# Redesigning a Minibinder Against Ferredoxin-3

## The target and the starting design

The target is Ferredoxin-3 from Desulfitobacteriaceae. Ferredoxins are small proteins that carry electrons on iron-sulfur clusters.

Target sequence: MIDCRTFGGFSWTPLYVETIDKDKCFGCGRCVKLCVQKCLGLESFEDDEGTERHVAVIVSKDQCIGCQSCGSVCVRKAHTFKAKSA

The binder is a 74-residue minibinder with one helix followed by five strands.

Starting binder sequence: SDDELIKKLKEAKPKLKDDDEYKIEVNIGGKNLTIEAVRDGNVSMIVMKDKKSGKLVIALIFRDGEAFIMIFHN

A model of the two together, with the target as the first chain:
Amino acid sequence: MIDCRTFGGFSWTPLYVETIDKDKCFGCGRCVKLCVQKCLGLESFEDDEGTERHVAVIVSKDQCIGCQSCGSVCVRKAHTFKAKSA
Amino acid sequence: SDDELIKKLKEAKPKLKDDDEYKIEVNIGGKNLTIEAVRDGNVSMIVMKDKKSGKLVIALIFRDGEAFIMIFHN
């Protein structure tokens, strides 16, 4: 069980990483570095013009604690989040 | 107590430099714990775990101008 509070004493709802939009992500790696739980990683791929590109991917959903920090650091707003089913 | 552990984590936040990370071991009330912290600008994630089991104990999250606490009951 997880007790989620703000410093002001209000409850908040953890929202767990669901998807990362490859079209928005430019592979900066900020979300990967920030995630202490190691839920995210970078993948390399070659685009249609033969250029190497990087994209953030979800590598371990089960380790996510629902803090949403990865979304807050992303300047491209590439992440979606979902509450766990009750 | 959870209050003692939260206080220790709050003391760790001012020591976390922008674009920085650290991991330390601490003993609080006889419990061997690790604190792992990462910062990127105004976003910080500070996580306390039981050193032996690796299980989550408390997380502090600073993001979007707010501060959040997660307490894990194992």

Structures and outcomes here are all computed, not measured: a model predicts each complex and judges its interface. Whether any of these designs really binds is unknown.

In the starting pose, the binder lays its last strand along the beginning of the target. Backbone hydrogen bonds link the binder's A67, I69, I71 and H73 to the target's F7, R5, D3 and M1. Between them, the side chains of the binder's M70 and F72 reach the target's I2 and I65, and M70 also meets C4 and W12.

Strands 2 and 3 cover a second, mostly greasy patch. The binder's V38, V43, M45 and V47 lie against the target's L34, V36 and their neighbors. Charged and polar contacts surround this patch: D19 pairs with the target's K33, D40 pairs with R30, and R63 hydrogen-bonds to the backbone of C67. The target's F7 is a hub of its own, touched by the binder's K10, L60, F62, A67 and I69.

Each step below tries a pair of mutations on the current lead, which at first is the starting design. A pair that ranks better is kept; otherwise the lead stays as it was.

## Step 1: R63L and F72W

R63->L is in strand 4 and F72->W in strand 5. The pair ranks worse than the current lead, so neither mutation is kept. R63 had hydrogen-bonded to the backbone of the target's C67 and lain against Q68 and S72; L63 touches only S69. W72 keeps the contacts of F72 with the target's I2 and I65. The binder's D64 also loses its hydrogen bond to S72. A likely reason for the loss is that leucine cannot replace arginine's hydrogen bond in this polar corner.

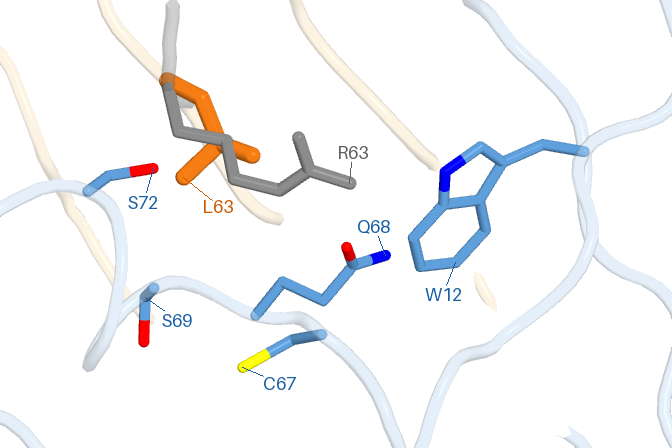
Close-up of R63L, with the old side chain in gray, the new one in orange and the target's W12, C67, Q68, S69 and S72 in blue. Only one of the repeated predictions is pictured each time, with dashes for its possible hydrogen bonds; the discussion ignores those that don't recur across predictions.

## Step 2: D19G and M45L

D19->G is in a loop and M45->L in strand 3. Together they are favored by the calculation, and both are carried forward. D19 gives up its salt bridge with the target's K33, though the backbone of G19 now hydrogen-bonds to that lysine and the binder's E21 moves against it. L45 keeps V36 and C67 but drops C35 and I65, while the binder's I61 gains W12. The contacts show a trade rather than a clear gain, and they don't say which mutation matters more.

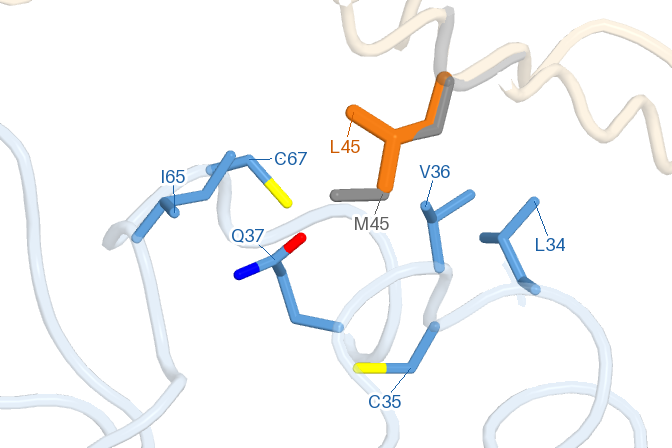
Close-up of M45L with the target's L34, C35, V36, Q37, I65 and C67.

## Step 3: D40N and L60K

D40->N is in strand 2 and L60->K in strand 4. This pair is predicted to diminish binding, and the lead stays as it was. D40 had formed a salt bridge with the target's R30; N40 still touches R30 and V73, but without a charge to offer. K60 stays against the target's F7, where L60 was, yet the binder's F62 loses its own contact with F7. The lost charge pairing probably contributes, though the share of each mutation is unknown.

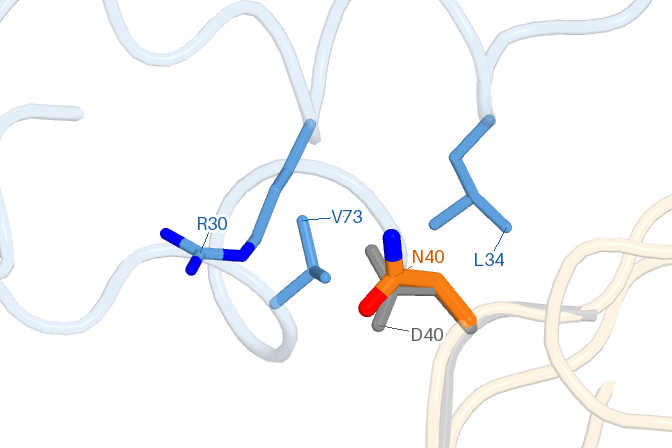
Close-up of D40N with the target's R30, L34 and V73.

## Step 4: K10W and I69V

K10->W is in the helix and I69->V in strand 5. The calculation disfavors the pair, and it is dropped. W10 still meets the target's F7, as K10 did. V69 keeps the backbone hydrogen bonds to R5 and W12, but its side chain no longer reaches F7, and the binder's F62 lets go of F7 too. Valine is smaller than isoleucine, which may explain the thinner cover over that phenylalanine.

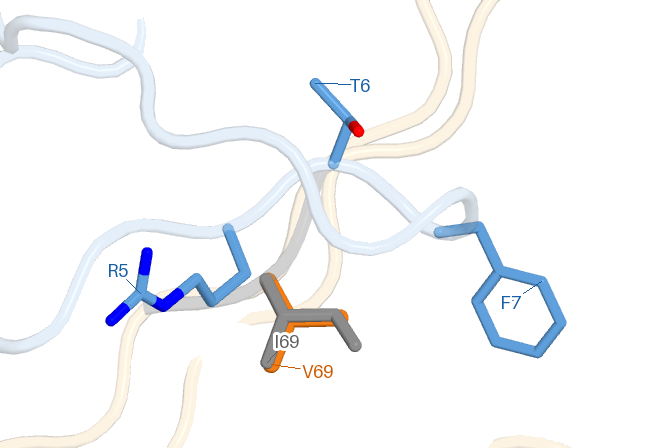
Close-up of I69V with the target's R5, T6 and F7.

## Step 5: E21T and K31R

E21->T is in a loop and K31->R in strand 2. No real change is predicted, so the lead stands. E21 had rested against the target's K33, and T21 has no lasting contact. Position 31 touches nothing on the target before or after. Elsewhere, the binder's E36 picks up a salt bridge with K38, which may offset what is lost at K33.

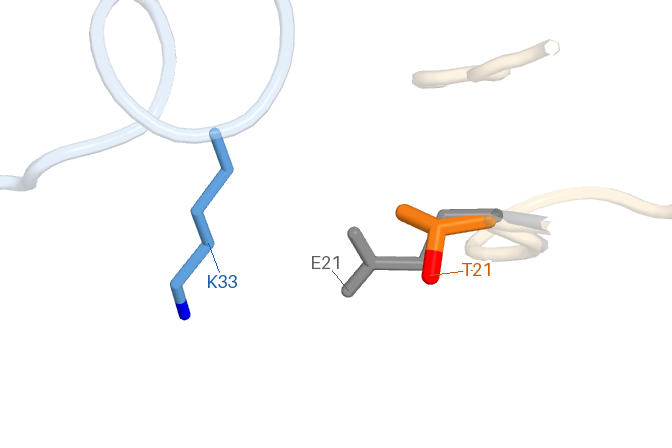
Close-up of E21T with the target's K33.

## Step 6: K10I and I71H

K10->I is in the helix and I71->H in strand 5. The double mutant ranks worse, and the lead is unchanged. I10 only grazes the target's F7, where K10 had a fuller contact. H71 keeps the backbone pairing with D3 that I71 made. The weaker contact at F7 is the one visible difference, perhaps because isoleucine is shorter than lysine; any effect of the histidine doesn't show in the contacts.

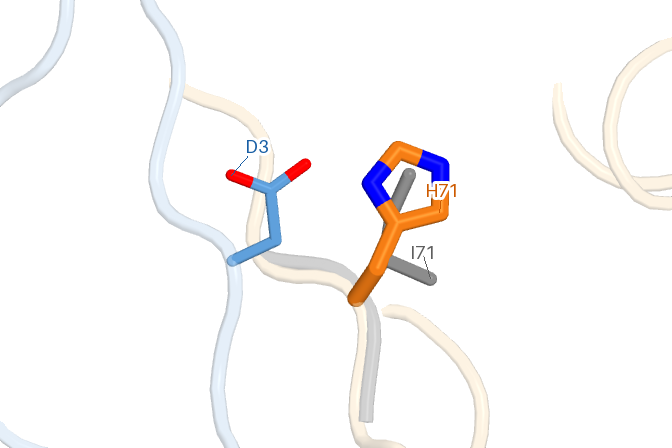
Close-up of I71H with the target's D3.

## Step 7: V43A and R63E

V43->A is in strand 3 and R63->E in strand 4. A large loss is predicted, and both mutations are rejected. In the lead, V43 sits among the target's L34, S69, S72 and V73, while R63 holds the backbone of C67 and lies against Q68 and S72. The model can't place the mutant reliably, so its new contacts can't be read. Alanine offers less greasy surface and glutamate reverses arginine's charge; either could hurt, and the pair doesn't separate them.

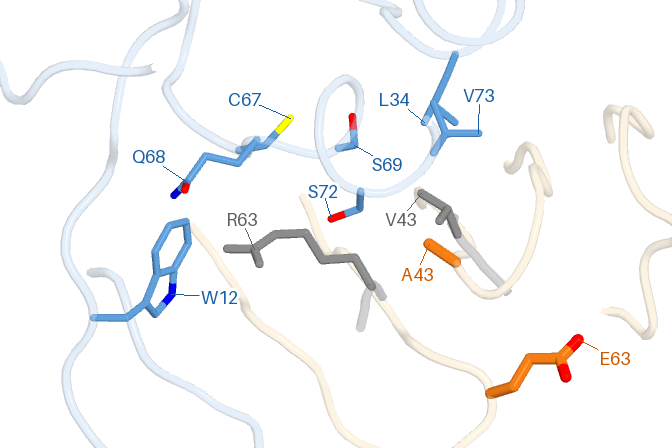
Close-up of V43A and R63E with the target's W12, L34, C67, Q68, S69, S72 and V73.

## Step 8: K10M and M70L

K10->M is in the helix and M70->L in strand 5. The combination is expected to hurt, and the lead is retained. Yet M10 still touches the target's F7, and L70 still touches I2, C4, W12 and I65. The changes lie nearby: the binder's L60 leaves F7, A67 loses its backbone pairing with F7, and E21 leaves K33, while I69 gains R5. The swapped side chains don't explain the result by themselves, but a looser hold on F7 fits it.

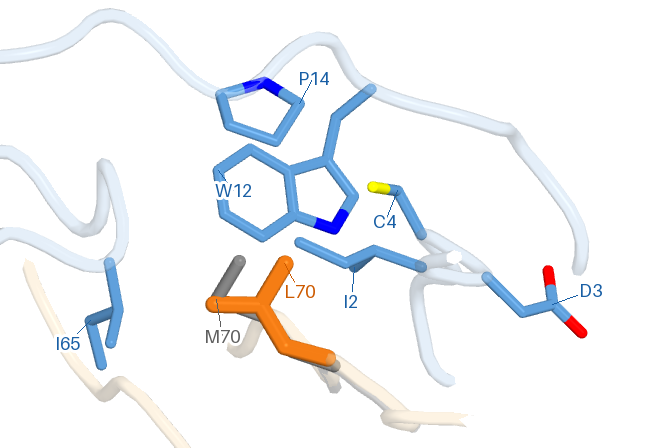
Close-up of M70L with the target's I2, D3, C4, W12, P14 and I65.

## Step 9: E36R and H73L

E36->R is in strand 2 and H73->L in the loop at the binder's end. The calculation sees hardly any difference, and the lead is kept. R36 rests on the target's V36 as E36 did, though its positive charge now lies near that of K38. L73 keeps both the backbone pairing and the side-chain contact with M1. With the main contacts intact, a flat result is no surprise.

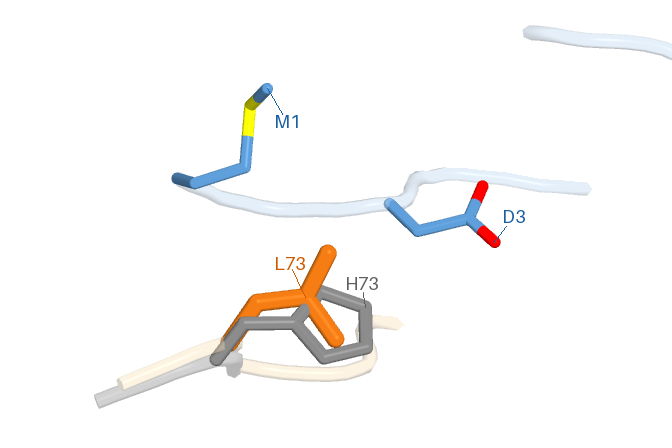
Close-up of H73L with the target's M1 and D3.

## Step 10: E4N and F72W

E4->N is in the helix, and F72->W returns in strand 5, this time without a change at R63. The pair is predicted to boost binding, and both mutations join the lead. Position 4 has no target contact in either version. W72 meets the target's I2 and I65, just as F72 did. Tryptophan's larger aromatic surface may cover these greasy residues better, in which case the loss in step 1 would owe more to R63->L. That remains an inference, since E4->N came along.

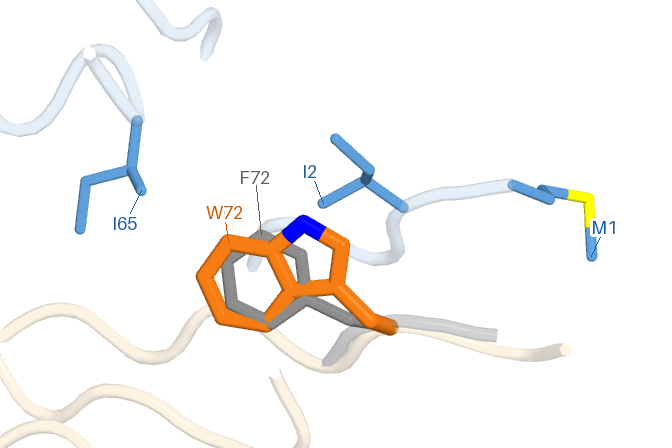
Close-up of F72W with the target's M1, I2 and I65.

## Step 11: A12V and A67G

A12->V is in the helix and A67->G in strand 5. The pair ranks level with the current lead and isn't adopted. Position 12 is away from the target in both versions. G67 keeps the backbone pairing with the target's F7 and loses only the touch of alanine's small side chain. The backbone link may be what counts most here.

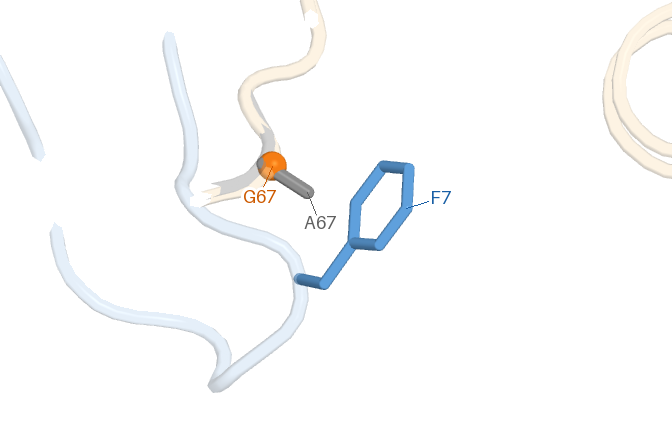
Close-up of A67G with the target's F7.

## Step 12: L56H and D64Q

L56->H and D64->Q are both in loops. A predicted loss follows, and the lead stays put. L56 had lain against the target's I65; H56 still does, and adds a hydrogen bond to Q37. But the binder's K49 loses its own bond to Q37, so one replaces the other. D64 had hydrogen-bonded to S72, and Q64 hardly reaches it. That missing bond is a plausible cost, though the histidine may share the blame.

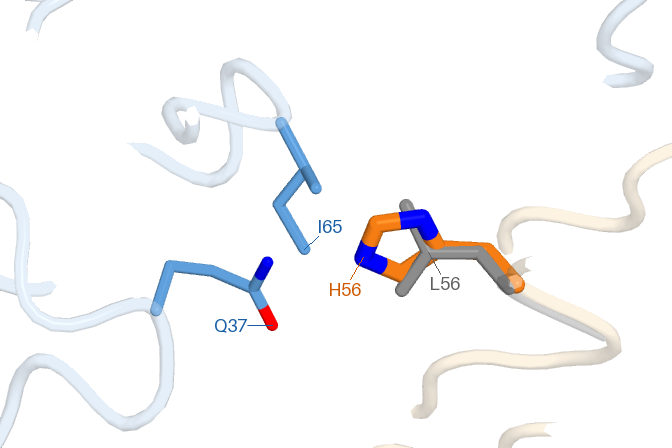
Close-up of L56H with the target's Q37 and I65.

## Step 13: L60H and H73M

L60->H is in strand 4 and H73->M in the end loop. The calculation ranks this pair worse, and it goes no further. H60 stays against the target's F7, but the binder's F62 loses F7, as it did with L60->K. M73 keeps the backbone pairing with M1 and adds side-chain contact with M1 and D3. Since contacts at the end loop grow, the trouble may lie at position 60, where histidine is more polar than leucine.

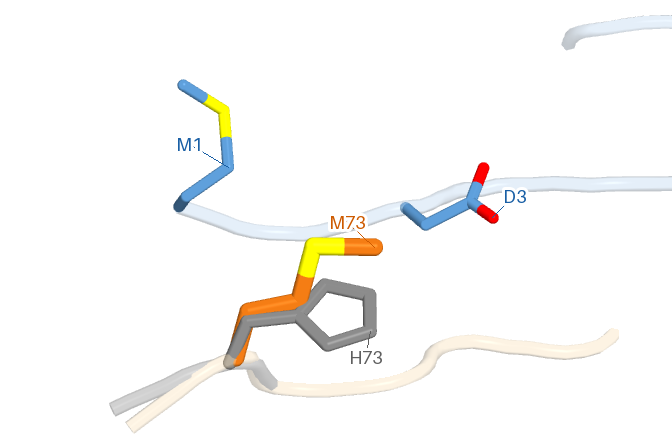
Close-up of H73M with the target's M1 and D3.

## Step 14: K10F and V47P

K10->F is in the helix and V47->P in strand 3. Binding is predicted to diminish sharply, and the lead remains. F10 still meets the target's F7 and P47 still meets V36, so the direct contacts survive. Around them, the binder's K49 loses Q37, L56 loses I65 and F62 loses F7. Proline fits poorly within a strand, which may have disturbed its neighbors.

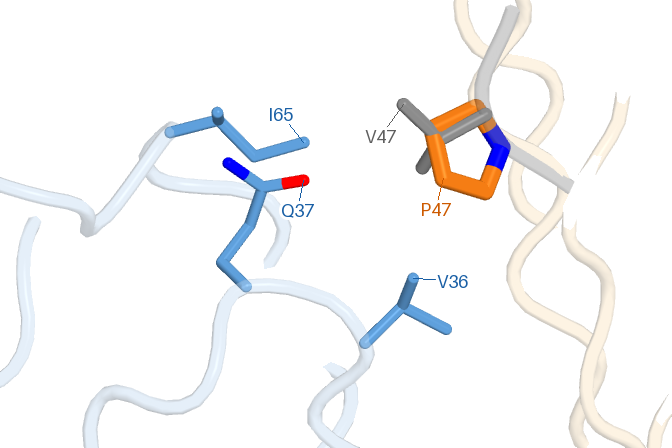
Close-up of V47P with the target's V36, Q37 and I65.

## Step 15: A12V and E36K

A12->V comes back in the helix, now with E36->K in strand 2. This pair ranks better, and both mutations enter the lead. V12 makes no target contact. K36 lies against the target's V36 as E36 did, and the binder's E21 loses K33. Nothing in these contacts accounts for the gain, and the target's nearby K38 gives no charge-based reason to expect one.

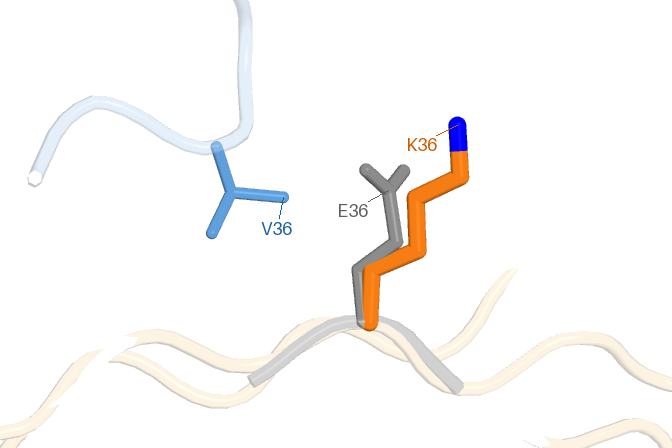
Close-up of E36K with the target's V36.

## Step 16: K8A and K23T

K8->A is in the helix and K23->T in strand 1. The outcome is about even, and the lead is unchanged. Neither position touches the target before or after, so there is little at the interface to alter.

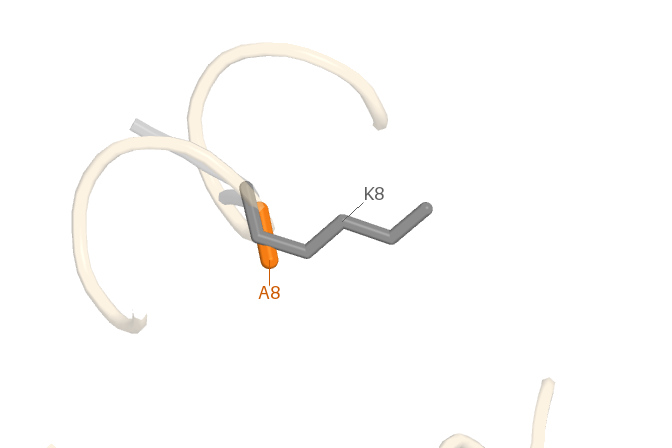
Close-up of K8A, where no target residue is close enough to be drawn.

## Step 17: I6D and G19D

I6->D is in the helix, and G19->D restores the starting residue in its loop. The pair is strongly disfavored by the calculation and is discarded. I6 has no target contact, and G19 only grazes K33. D19 doesn't recover the salt bridge seen at the start. The binder's K10 also loses F7, while I69 gains R5. Swapping a greasy helix residue for a charged one may upset the binder's own fold, but the contacts can't confirm it.

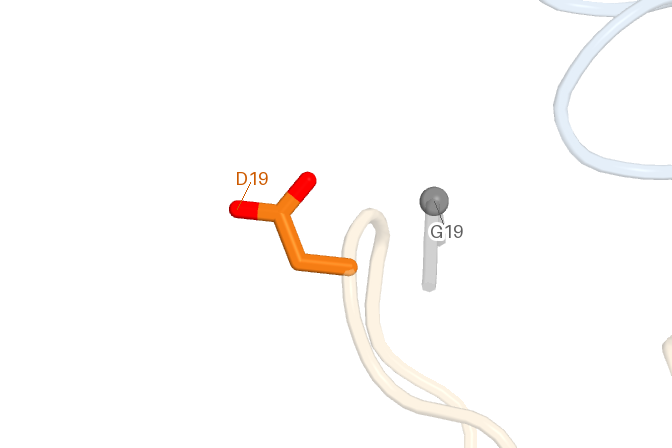
Close-up of G19D, with the old binder laid onto the new pose and no target residue close enough to be drawn.

## Step 18: N4D and A67G

N4->D is in the helix, and A67->G is tried again in strand 5. Once more the ranking barely moves, and the lead holds. Position 4 stays clear of the target. G67 again keeps the backbone pairing with the target's F7 while giving up the side-chain touch, in line with step 11.

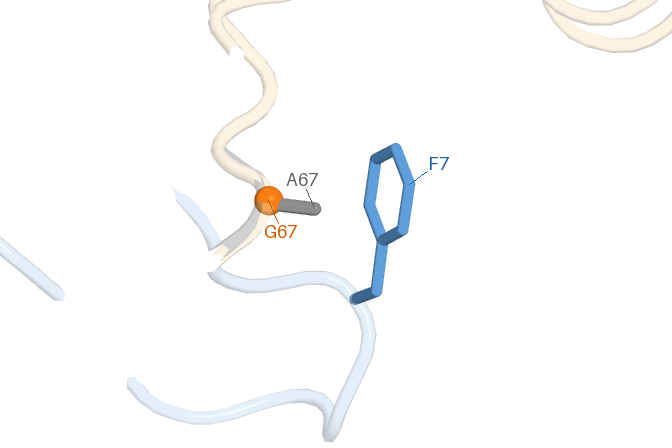
Close-up of A67G with the target's F7.

## The final design

The best design is the lead set in step 15. It carries E4->N, A12->V, D19->G, E36->K, M45->L and F72->W, and is predicted to bind far better than the starting design.

Final binder sequence: SDDNLIKKLKEVKPKLKDGDEYKIEVNIGGKNLTIKAVRDGNVSLIVMKDKKSGKLVIALIFRDGEAFIMIWHN

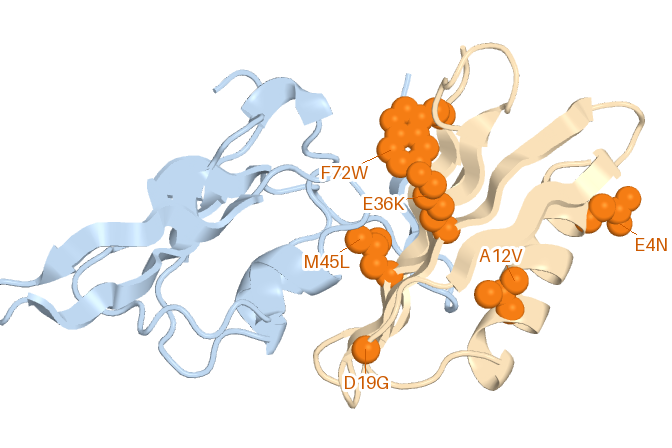
The whole final complex, with the target in pale blue, the binder in pale orange and the side chains that differ from the start as orange spheres.

## What this target wants from a binder

The predictions favor a last strand that pairs with the target's first residues through the backbone at 67, 69, 71 and 73. Side chains at 67 and 73 seem to have some freedom. At 72, a broad aromatic suits the target's I2 and I65, with tryptophan in the lead. At 70, methionine is the safer choice, since leucine came with a loss.

Around the target's F7, they favor keeping leucine at 60 and isoleucine at 69. Lysine and histidine at 60 both came with losses, as did valine at 69. Lysine at 10 also looks worth keeping: tryptophan, isoleucine, methionine and phenylalanine all appeared in losing pairs, though none was tested alone.

Against the target's L34 and V36, greasy strand residues at 38, 43, 45 and 47 carry the contact. Avoid shrinking 43 to alanine or putting proline at 47, with the caution that each came with a partner. Leucine at 45 and lysine at 36 are both in the lead, without a clear reason from the contacts.

At the polar rim, the predictions favor aspartate at 40 for the target's R30, arginine at 63 for the backbone of C67, and aspartate at 64 for S72. A salt bridge from 19 to K33 appears dispensable. Finally, positions far from the target aren't all free: 8 and 23 tolerate change, but a charge at 6 came with a large predicted loss.